The target is cytochrome c551 from Alicyclobacillus, a member of a family of heme-bearing electron carriers.

Target sequence: MGVGRGLRAGLLLWGTAAGFALCTGCGTQPGAGITNADRSGRFAEAVQLYQNGCNSCHGNDLEGGVGPSLAHVGSKLSEAEIARRIAEGGGPMPAYGPGGQAILSPSQINLLAAWLATKK

The binder is a nanobody (VHH) that starts as: QVQLQESGGGLVQAGGSLRLSCAASEHTSSTIIVGWFRQAPGKEREFVAAINLRRGSTYYADSVKGRFTISRDNAKRTQYLQMSSLKPEDTAVYYCAALVLGPRGGSEILEMYWGQGTQVTVSS

The predicted pose of the binder on its target:
């Protein structure tokens, strides 16, 4: 008398289908927004410059508005490209180099570009 | 290093004209904006005119619009400021300037180079 019943393994897909954590990737992105480290570190002046004029178009926390979001601009443009765009402007964006609406020094533009380049 | 040399300053009667020239000492293919600033005695240096080299667009301070014209000869690396209808309040040291997208790496992306200045005196 043997009661050895072979069992068929039919359950292979148990682990991954419960992964309907569908919104886990929606709420947080590295480099999004203006951080406390930004406000208190070497970029503190860049944040102050940003909050004096750039935020009217790009949002109080880099989220965008009339202008595009800058929350991930460092993934799209190099530091040099960001600096050039701030200096020259383009389309609806004002120029901030010589001849701009509110001329920033090269060191101020460079600091802004270095800070924004960290936003990946 | 870019060196800038102004010339053409001097004494002129009110209503008169002057042309300033600015020559660059070397090739500056990374130069993005060139222009002029001025400083009157006891005042801060102020913007006068600029030209964007990529787009060719020109910019003027409100106080000089319609009287001053900036131009450039790319082949000679020379920019000009034609000043007309001069007023005593245009009296200043005029500085040529160049904004350069620097080859020095990421930490010094933009640099401004200045000439030594040329005196313009407008007598009434």
């Amino acid at each position: 008398m043997g009661v050895g019943r072979g069992l068929r393994a039919g359950l292979l897909l148990w682990g991954t289908a419960a992964g309907f954590a569908l919104c886990t990737g929606c709420g947080t992105q590295p480099g999004a927004g203006i951080t406390n480290a930004d406000r208190s570190g070497r970029f503190a002046e860049a944040v102050q410059l940003y909050q004096n004029g750039c935020n009217s178009c790009h949002g109080n926390d880099l989220e965008g508005g009339v202008g595009p979001s800058l929350a991930h601009v460092g993934s799209k443009l190099s530091e040099a490209e960001i600096a050039r765009r701030i200096a020259e402007g383009g389309g609806p964006m004002p120029a901030y180099g010589p001849g701009g609406q509110a001329i920033l020094s090269p060191s101020q533009i460079n600091l802004l570009a270095a800070w924004l380049a960290t936003k990946k | 290093q870019v060196q800038l040399q102004e010339s053409g300053g001097g004494l002129v009667q009110a209503g008169g004209s002057l042309r300033l020239s600015c020559a660059a000492s070397e090739h500056t293919s990374s130069t993005i904006i060139v222009g002029w600033f001025r400083q009157a005695p006891g005042k801060e240096r102020e913007f006068v005119a600029a030209i964007n080299l990529r787009r060719g667009s020109t910019y003027y301070a409100d106080s000089v619009k319609g009287r001053f014209t900036i131009s450039r000869d790319n082949a000679k690396r020379t920019q000009y400021l034609q000043m007309s209808s001069l007023k005593p309040e245009d009296t200043a040291v005029y500085y040529c300037a160049a904004l350069v997208l620097g080859p020095r790496g990421g930490s010094e992306i933009l640099e401004m180079y200045w000439g030594q200045g040329t005196q313009v005196t407008v007598s009434s």

The site combines two helical stretches of the target, A80 to E88 and P106 to N110, with the loop between them, which includes P98 and G99. Numbering is sequential along each chain and follows no antibody scheme. All structures here are predictions, and every effect on binding is computed from them rather than measured. Each variant makes a swap in the reference, meaning the best binder so far.

What does E108P do in the binder's CDR3? The original glutamate has no consistent contact with the target. The swap is predicted to be harmful, and the variant cannot be placed on the target with confidence. Lost contacts do not explain this, though proline may restrict the backbone in a way that displaces its neighbours.

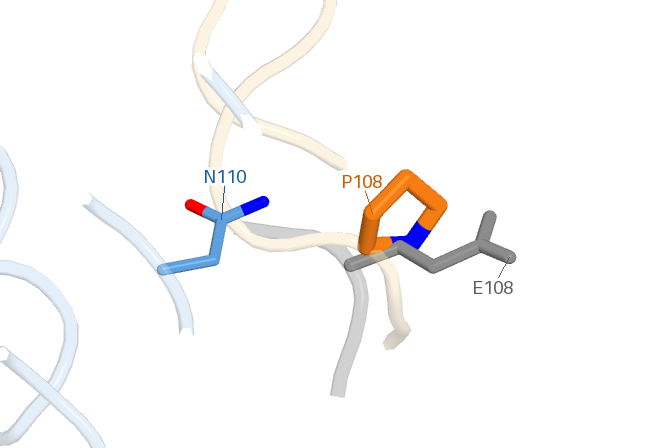
E108P near target N110, with the old side chain gray, the new one orange and target residues blue. Here and below, any dashes link polar atoms that lie close in one sampled model; the text goes by what most predictions agree on, which may be fewer bonds.

How does L110V fare? This CDR3 leucine rests against target A83, P106 and I109, and its backbone hydrogen-bonds to target N110. Predicted binding is much weaker, with no reliable bound arrangement. Valine is also hydrophobic, but is probably too short to fill the space between the helices.

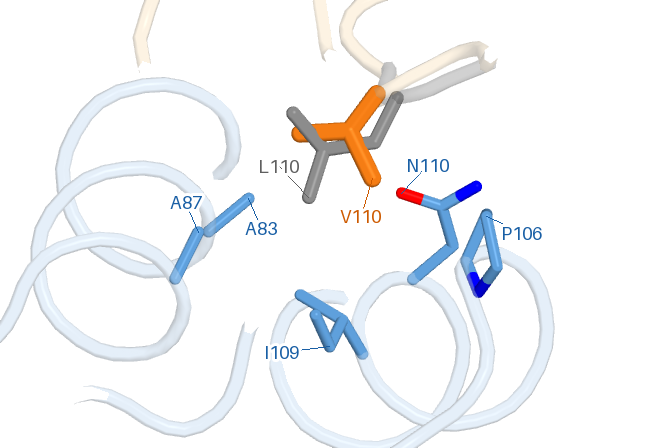
L110V with target A83, A87, P106, I109 and N110.

What about L101V, also in CDR3? Binder L101 lies against target R84. The variant is expected to be a weaker binder, and its position on the target is uncertain. Leucine may cover the nonpolar stem of the arginine better than valine can.

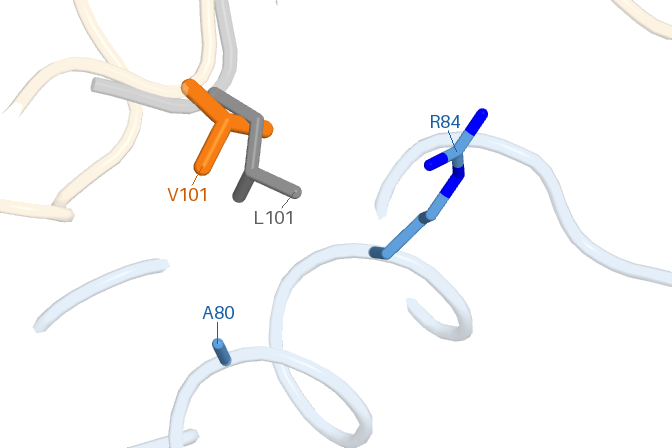
L101V laid onto the earlier design's pose, with target A80 and R84.

What happens with A50W in CDR2? The binder's alanine touches target P98. The swap is predicted to destabilize the complex severely, and no trustworthy pose emerges. Binder I33, F37, F47 and M112 already gather around that proline, so there is probably no room for tryptophan.

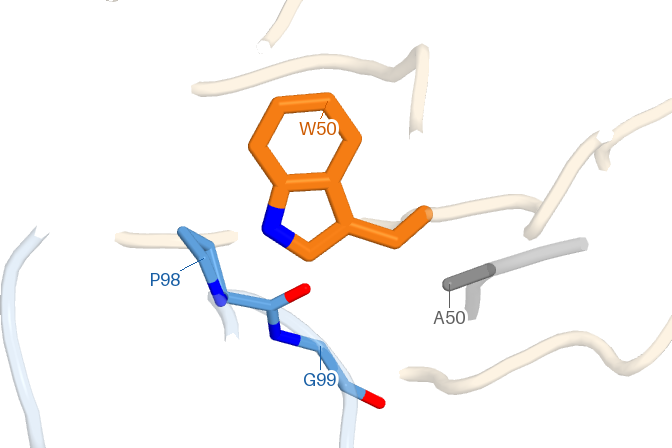
A50W beside target P98 and G99.

How does L101H compare with the reference? It replaces the leucine that leans on target R84. The swap is predicted to be very harmful, leaving the binding mode unresolved. A rigid, polar ring may suit the arginine's stem even less than a shortened aliphatic side chain does.

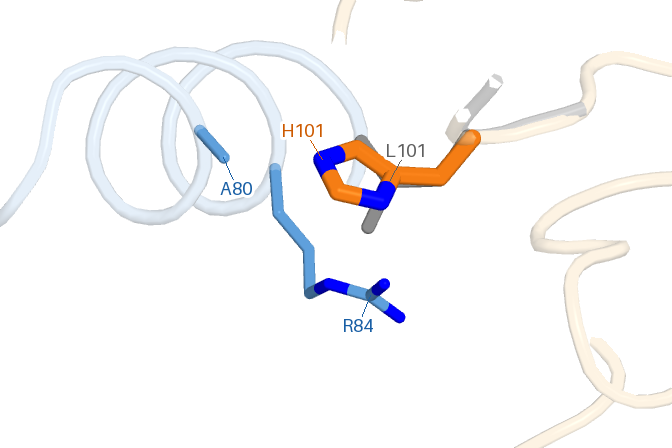
L101H with target A80 and R84.

What is the effect of L110T? The leucine being replaced sits among target A83, P106 and I109. Predicted binding is far weaker, and the new contacts cannot be read reliably. Threonine has roughly valine's shape and adds a hydroxyl, so it likely underfills this nonpolar patch as well.

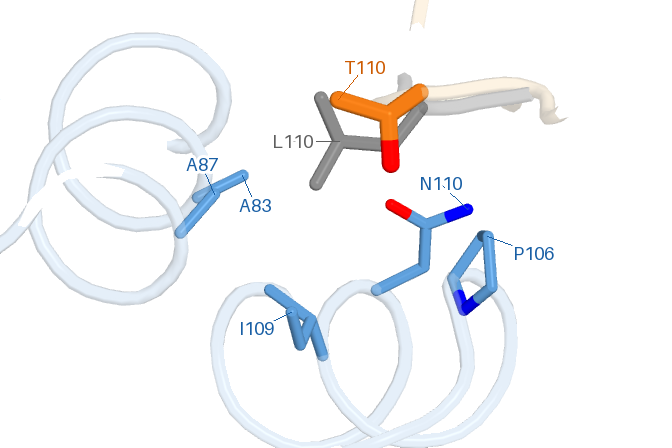
L110T overlaid on the earlier design's pose, with target A83, A87, P106, I109 and N110.

And an aromatic ring there, L110Y? Again the swap removes the leucine that meets target A83, P106 and I109. This variant is expected to be a much weaker binder and finds no convincing placement. Tyrosine may be too long and flat for the space.

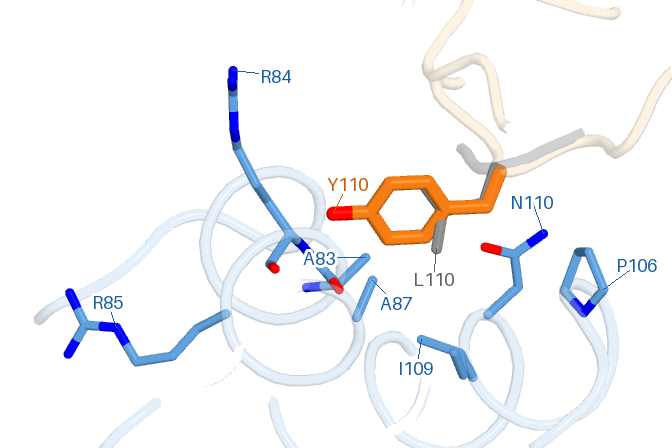
L110Y laid onto the earlier design's pose, with target A83, R84, R85, A87, P106, I109 and N110.

What does the neighbouring swap I109V do? The binder's I109, in CDR3, rests on target N110. The swap is predicted to be helpful, and this variant replaces the starting design as the reference. Valine keeps the same partner, so the contacts do not explain the gain. The smaller side chain may simply settle more easily against the helix.

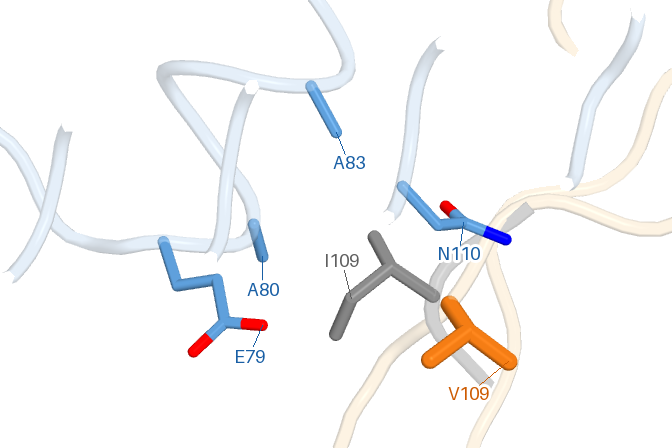
I109V with target E79, A80, A83 and N110.

What follows from adding Y59S? This CDR2 tyrosine lies against target G99. Predicted binding is stronger, and the reference now carries Y59S/I109V. Serine still touches that glycine, while binder M112 loses its contact with target P106. A small polar residue may suit the exposed backbone of the target loop.

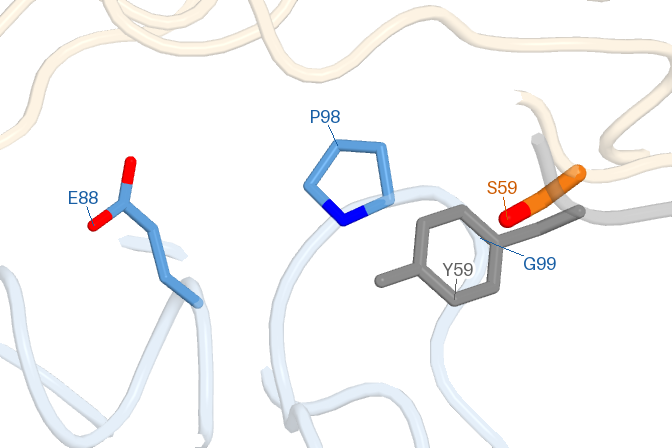
Y59S with target E88, P98 and G99.

How does R54Y play out in CDR2? Binder R54 forms a salt bridge with target E88, while also lying against the like-charged target R84. The swap is predicted to destabilize the complex greatly. Tyrosine only grazes target E88, which suggests that the salt bridge is worth more than any relief from charge repulsion.

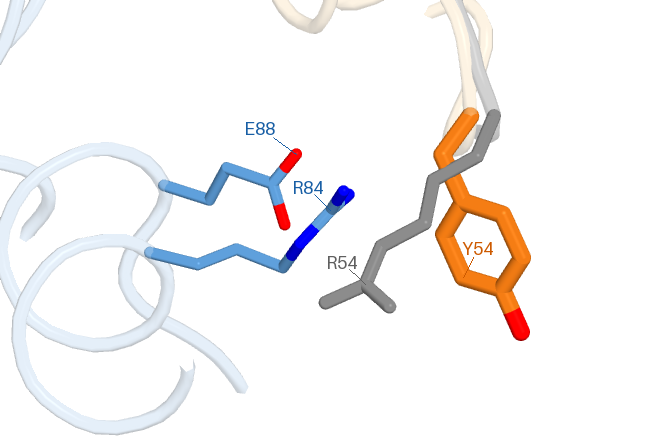
R54Y beside target R84 and E88.

What comes of M112L? In the reference, this CDR3 methionine contacts target P98. The swap is predicted to be harmless but brings no clear gain, so methionine stays. Leucine brushes target P98 and P106, and those light contacts may roughly make up for the firmer one it gives up.

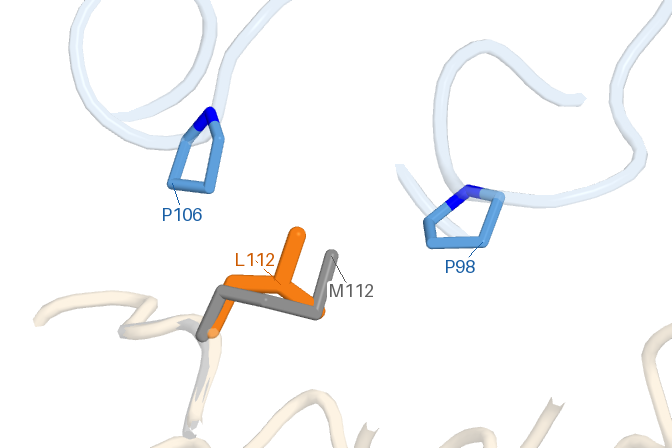
M112L with target P98 and P106.

Where does L110S leave the design? Binder L110 still nestles against target A83, P106 and I109, with its backbone bonded to target N110. The swap is predicted to be very harmful, and no dependable complex results. Serine probably offers too little nonpolar surface for this patch.

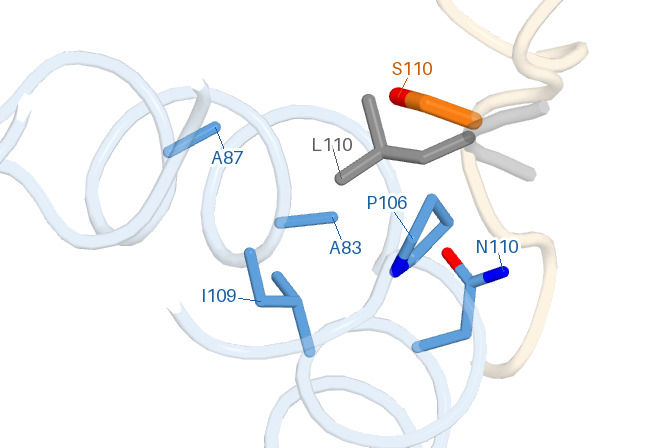
L110S overlaid on the earlier design's pose, with target A83, A87, P106, I109 and N110.

How does L101V behave on the Y59S/I109V background? Here the leucine touches both A80 and R84 of the target. Predicted binding is again weaker. Valine only skims target A80, and binder V109 loses its contact with target N110, although binder I32 gains one with target E88. The shorter side chain seems to lack reach and may shift how CDR3 sits.

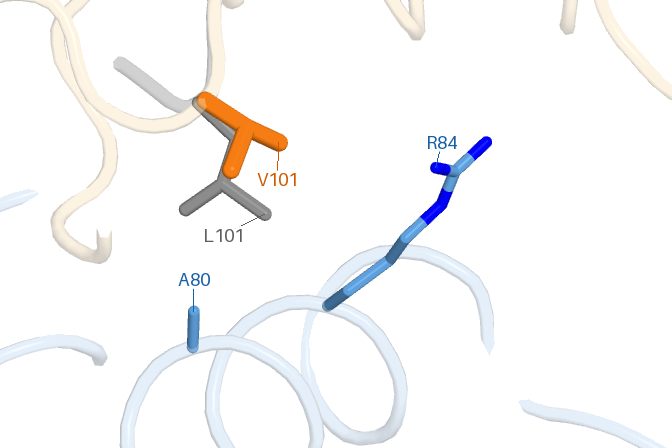
L101V with target A80 and R84.

And L110Y on this background? The leucine holds its usual place against target A83, P106 and I109. The variant is once more expected to be a far weaker binder, with no well-defined pose. The swaps carried so far apparently make no room for the ring.

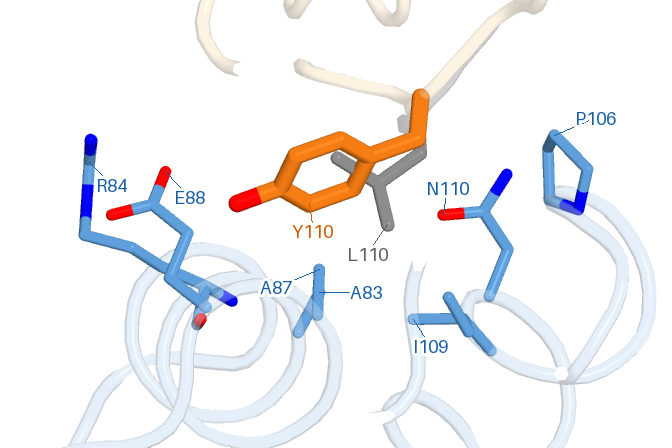
L110Y with target A83, R84, A87, E88, P106, I109 and N110.

What does N52H change? In the reference, this CDR2 asparagine hydrogen-bonds to target E88. The swap is predicted to destabilize the complex. Histidine rests against the glutamate without that bond, so it likely gives up a polar interaction for too little in return.

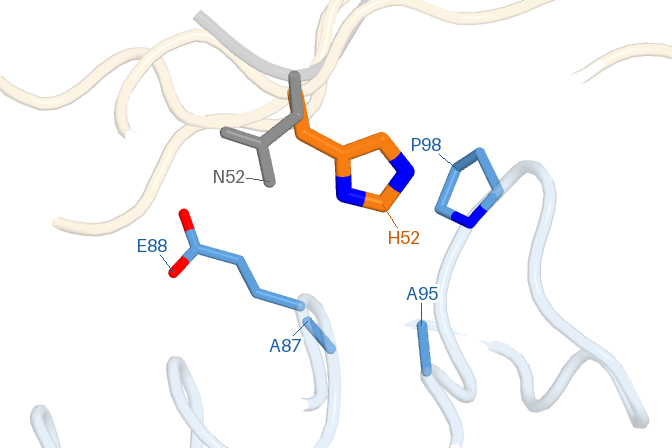
N52H with target A87, E88, A95 and P98.

What about leucine's isomer, in L110I? The original side chain spans target A83, P106 and I109. The swap is predicted to be harmful, though less so than the others at this position. Isoleucine keeps target P106 and I109 and the backbone bond to target N110, but loses target A83. With size unchanged, the position of the branch appears to matter.

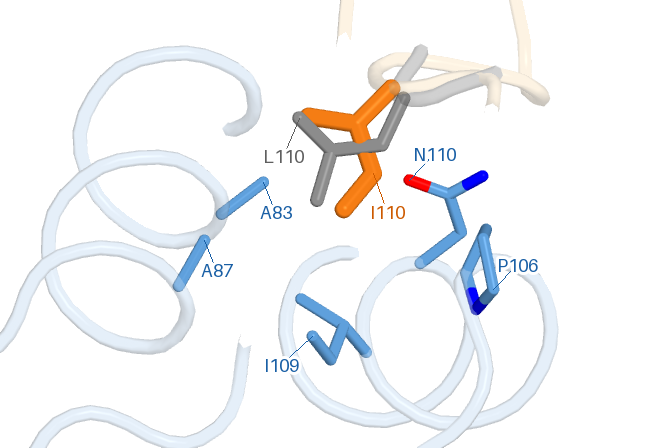
L110I with target A83, A87, P106, I109 and N110.

How does the design respond to S59L? The binder's serine sits against target G99. Predicted binding is much weaker, and the variant has no credible placement. Size alone cannot be the reason, since the larger tyrosine was accommodated at the start. A branched side chain with no hydroxyl may be a poor match for the loop's backbone.

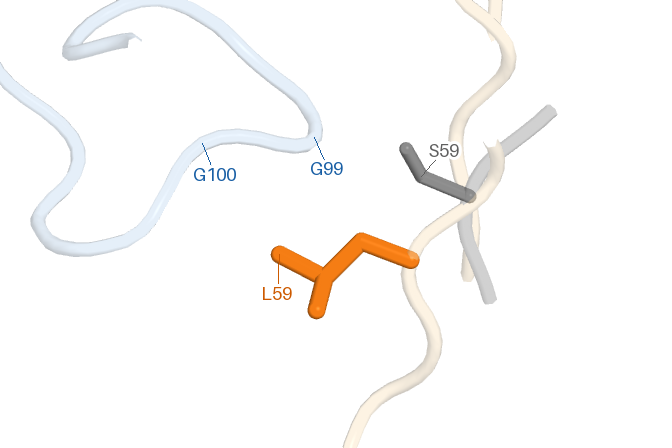
S59L beside target G99 and G100.

What happens with N52Y? The asparagine's contact is its hydrogen bond to target E88. The swap is predicted to stabilize the complex, and the variant becomes the reference. Tyrosine lies against target E88 and A95 and hydrogen-bonds to the backbone of target P98, G99 and G100. Its length and hydroxyl probably let it reach loop atoms that histidine cannot, more than repaying the lost bond.

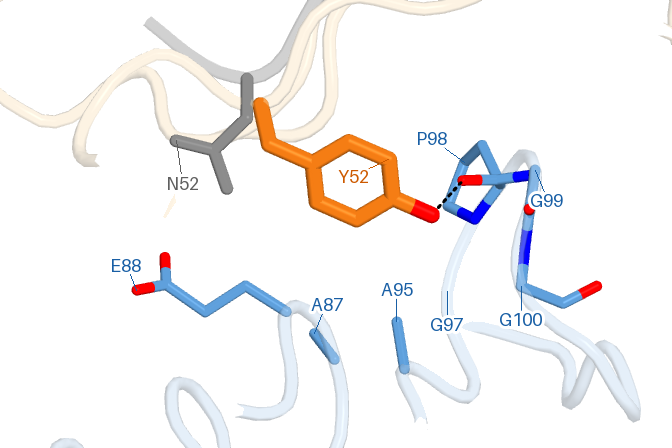
N52Y with target A87, E88, A95, G97, P98, G99 and G100.

The best design overall carries N52Y/Y59S/I109V. It has a confidently modelled interface and is expected to be a much stronger binder than the starting nanobody.

Final sequence: QVQLQESGGGLVQAGGSLRLSCAASEHTSSTIIVGWFRQAPGKEREFVAAIYLRRGSTSYADSVKGRFTISRDNAKRTQYLQMSSLKPEDTAVYYCAALVLGPRGGSEVLEMYWGQGTQVTVSS

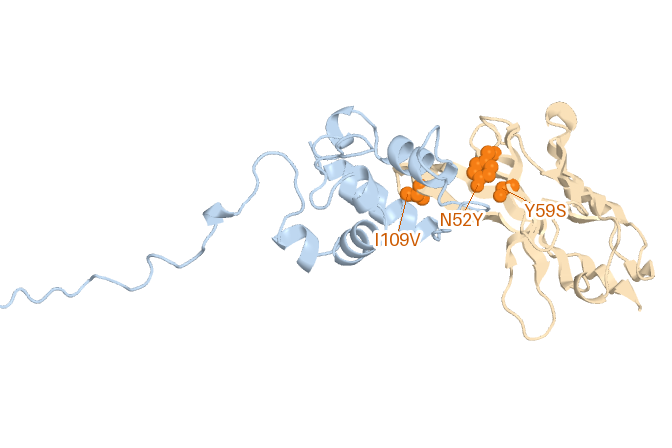
The whole final complex, with the target pale blue, the binder pale orange and the side chains that differ from the start as orange spheres.

What, then, does this target want from a binder? At the helices, the predictions favor aliphatic side chains of particular shapes in CDR3. Binder L110, which ends up against target A83 and I109, outperforms every smaller, polar, aromatic or differently branched replacement tried. Leucine is also preferred at binder position 101, near target A80 and R84, while valine is preferred to isoleucine at binder position 109, against target N110.

Around target E88, the predictions favor keeping the salt bridge from binder R54, with binder R55 bonding to the nearby backbone. At the glycine-rich loop they favor hydroxyl-bearing residues: a long tyrosine at binder position 52 and a small serine at 59, both hydrogen-bonded to the target's backbone in the final model. Target P98 stays surrounded by the binder's hydrophobic I33, F37, F47 and M112, and leucine serves about as well as that methionine.

The binder swaps that the predictions advise against are proline at 108, tryptophan at 50, histidine at 52, tyrosine at 54, leucine at 59, and valine or histidine at 101. Above all, they favor leaving the binder's L110 in place.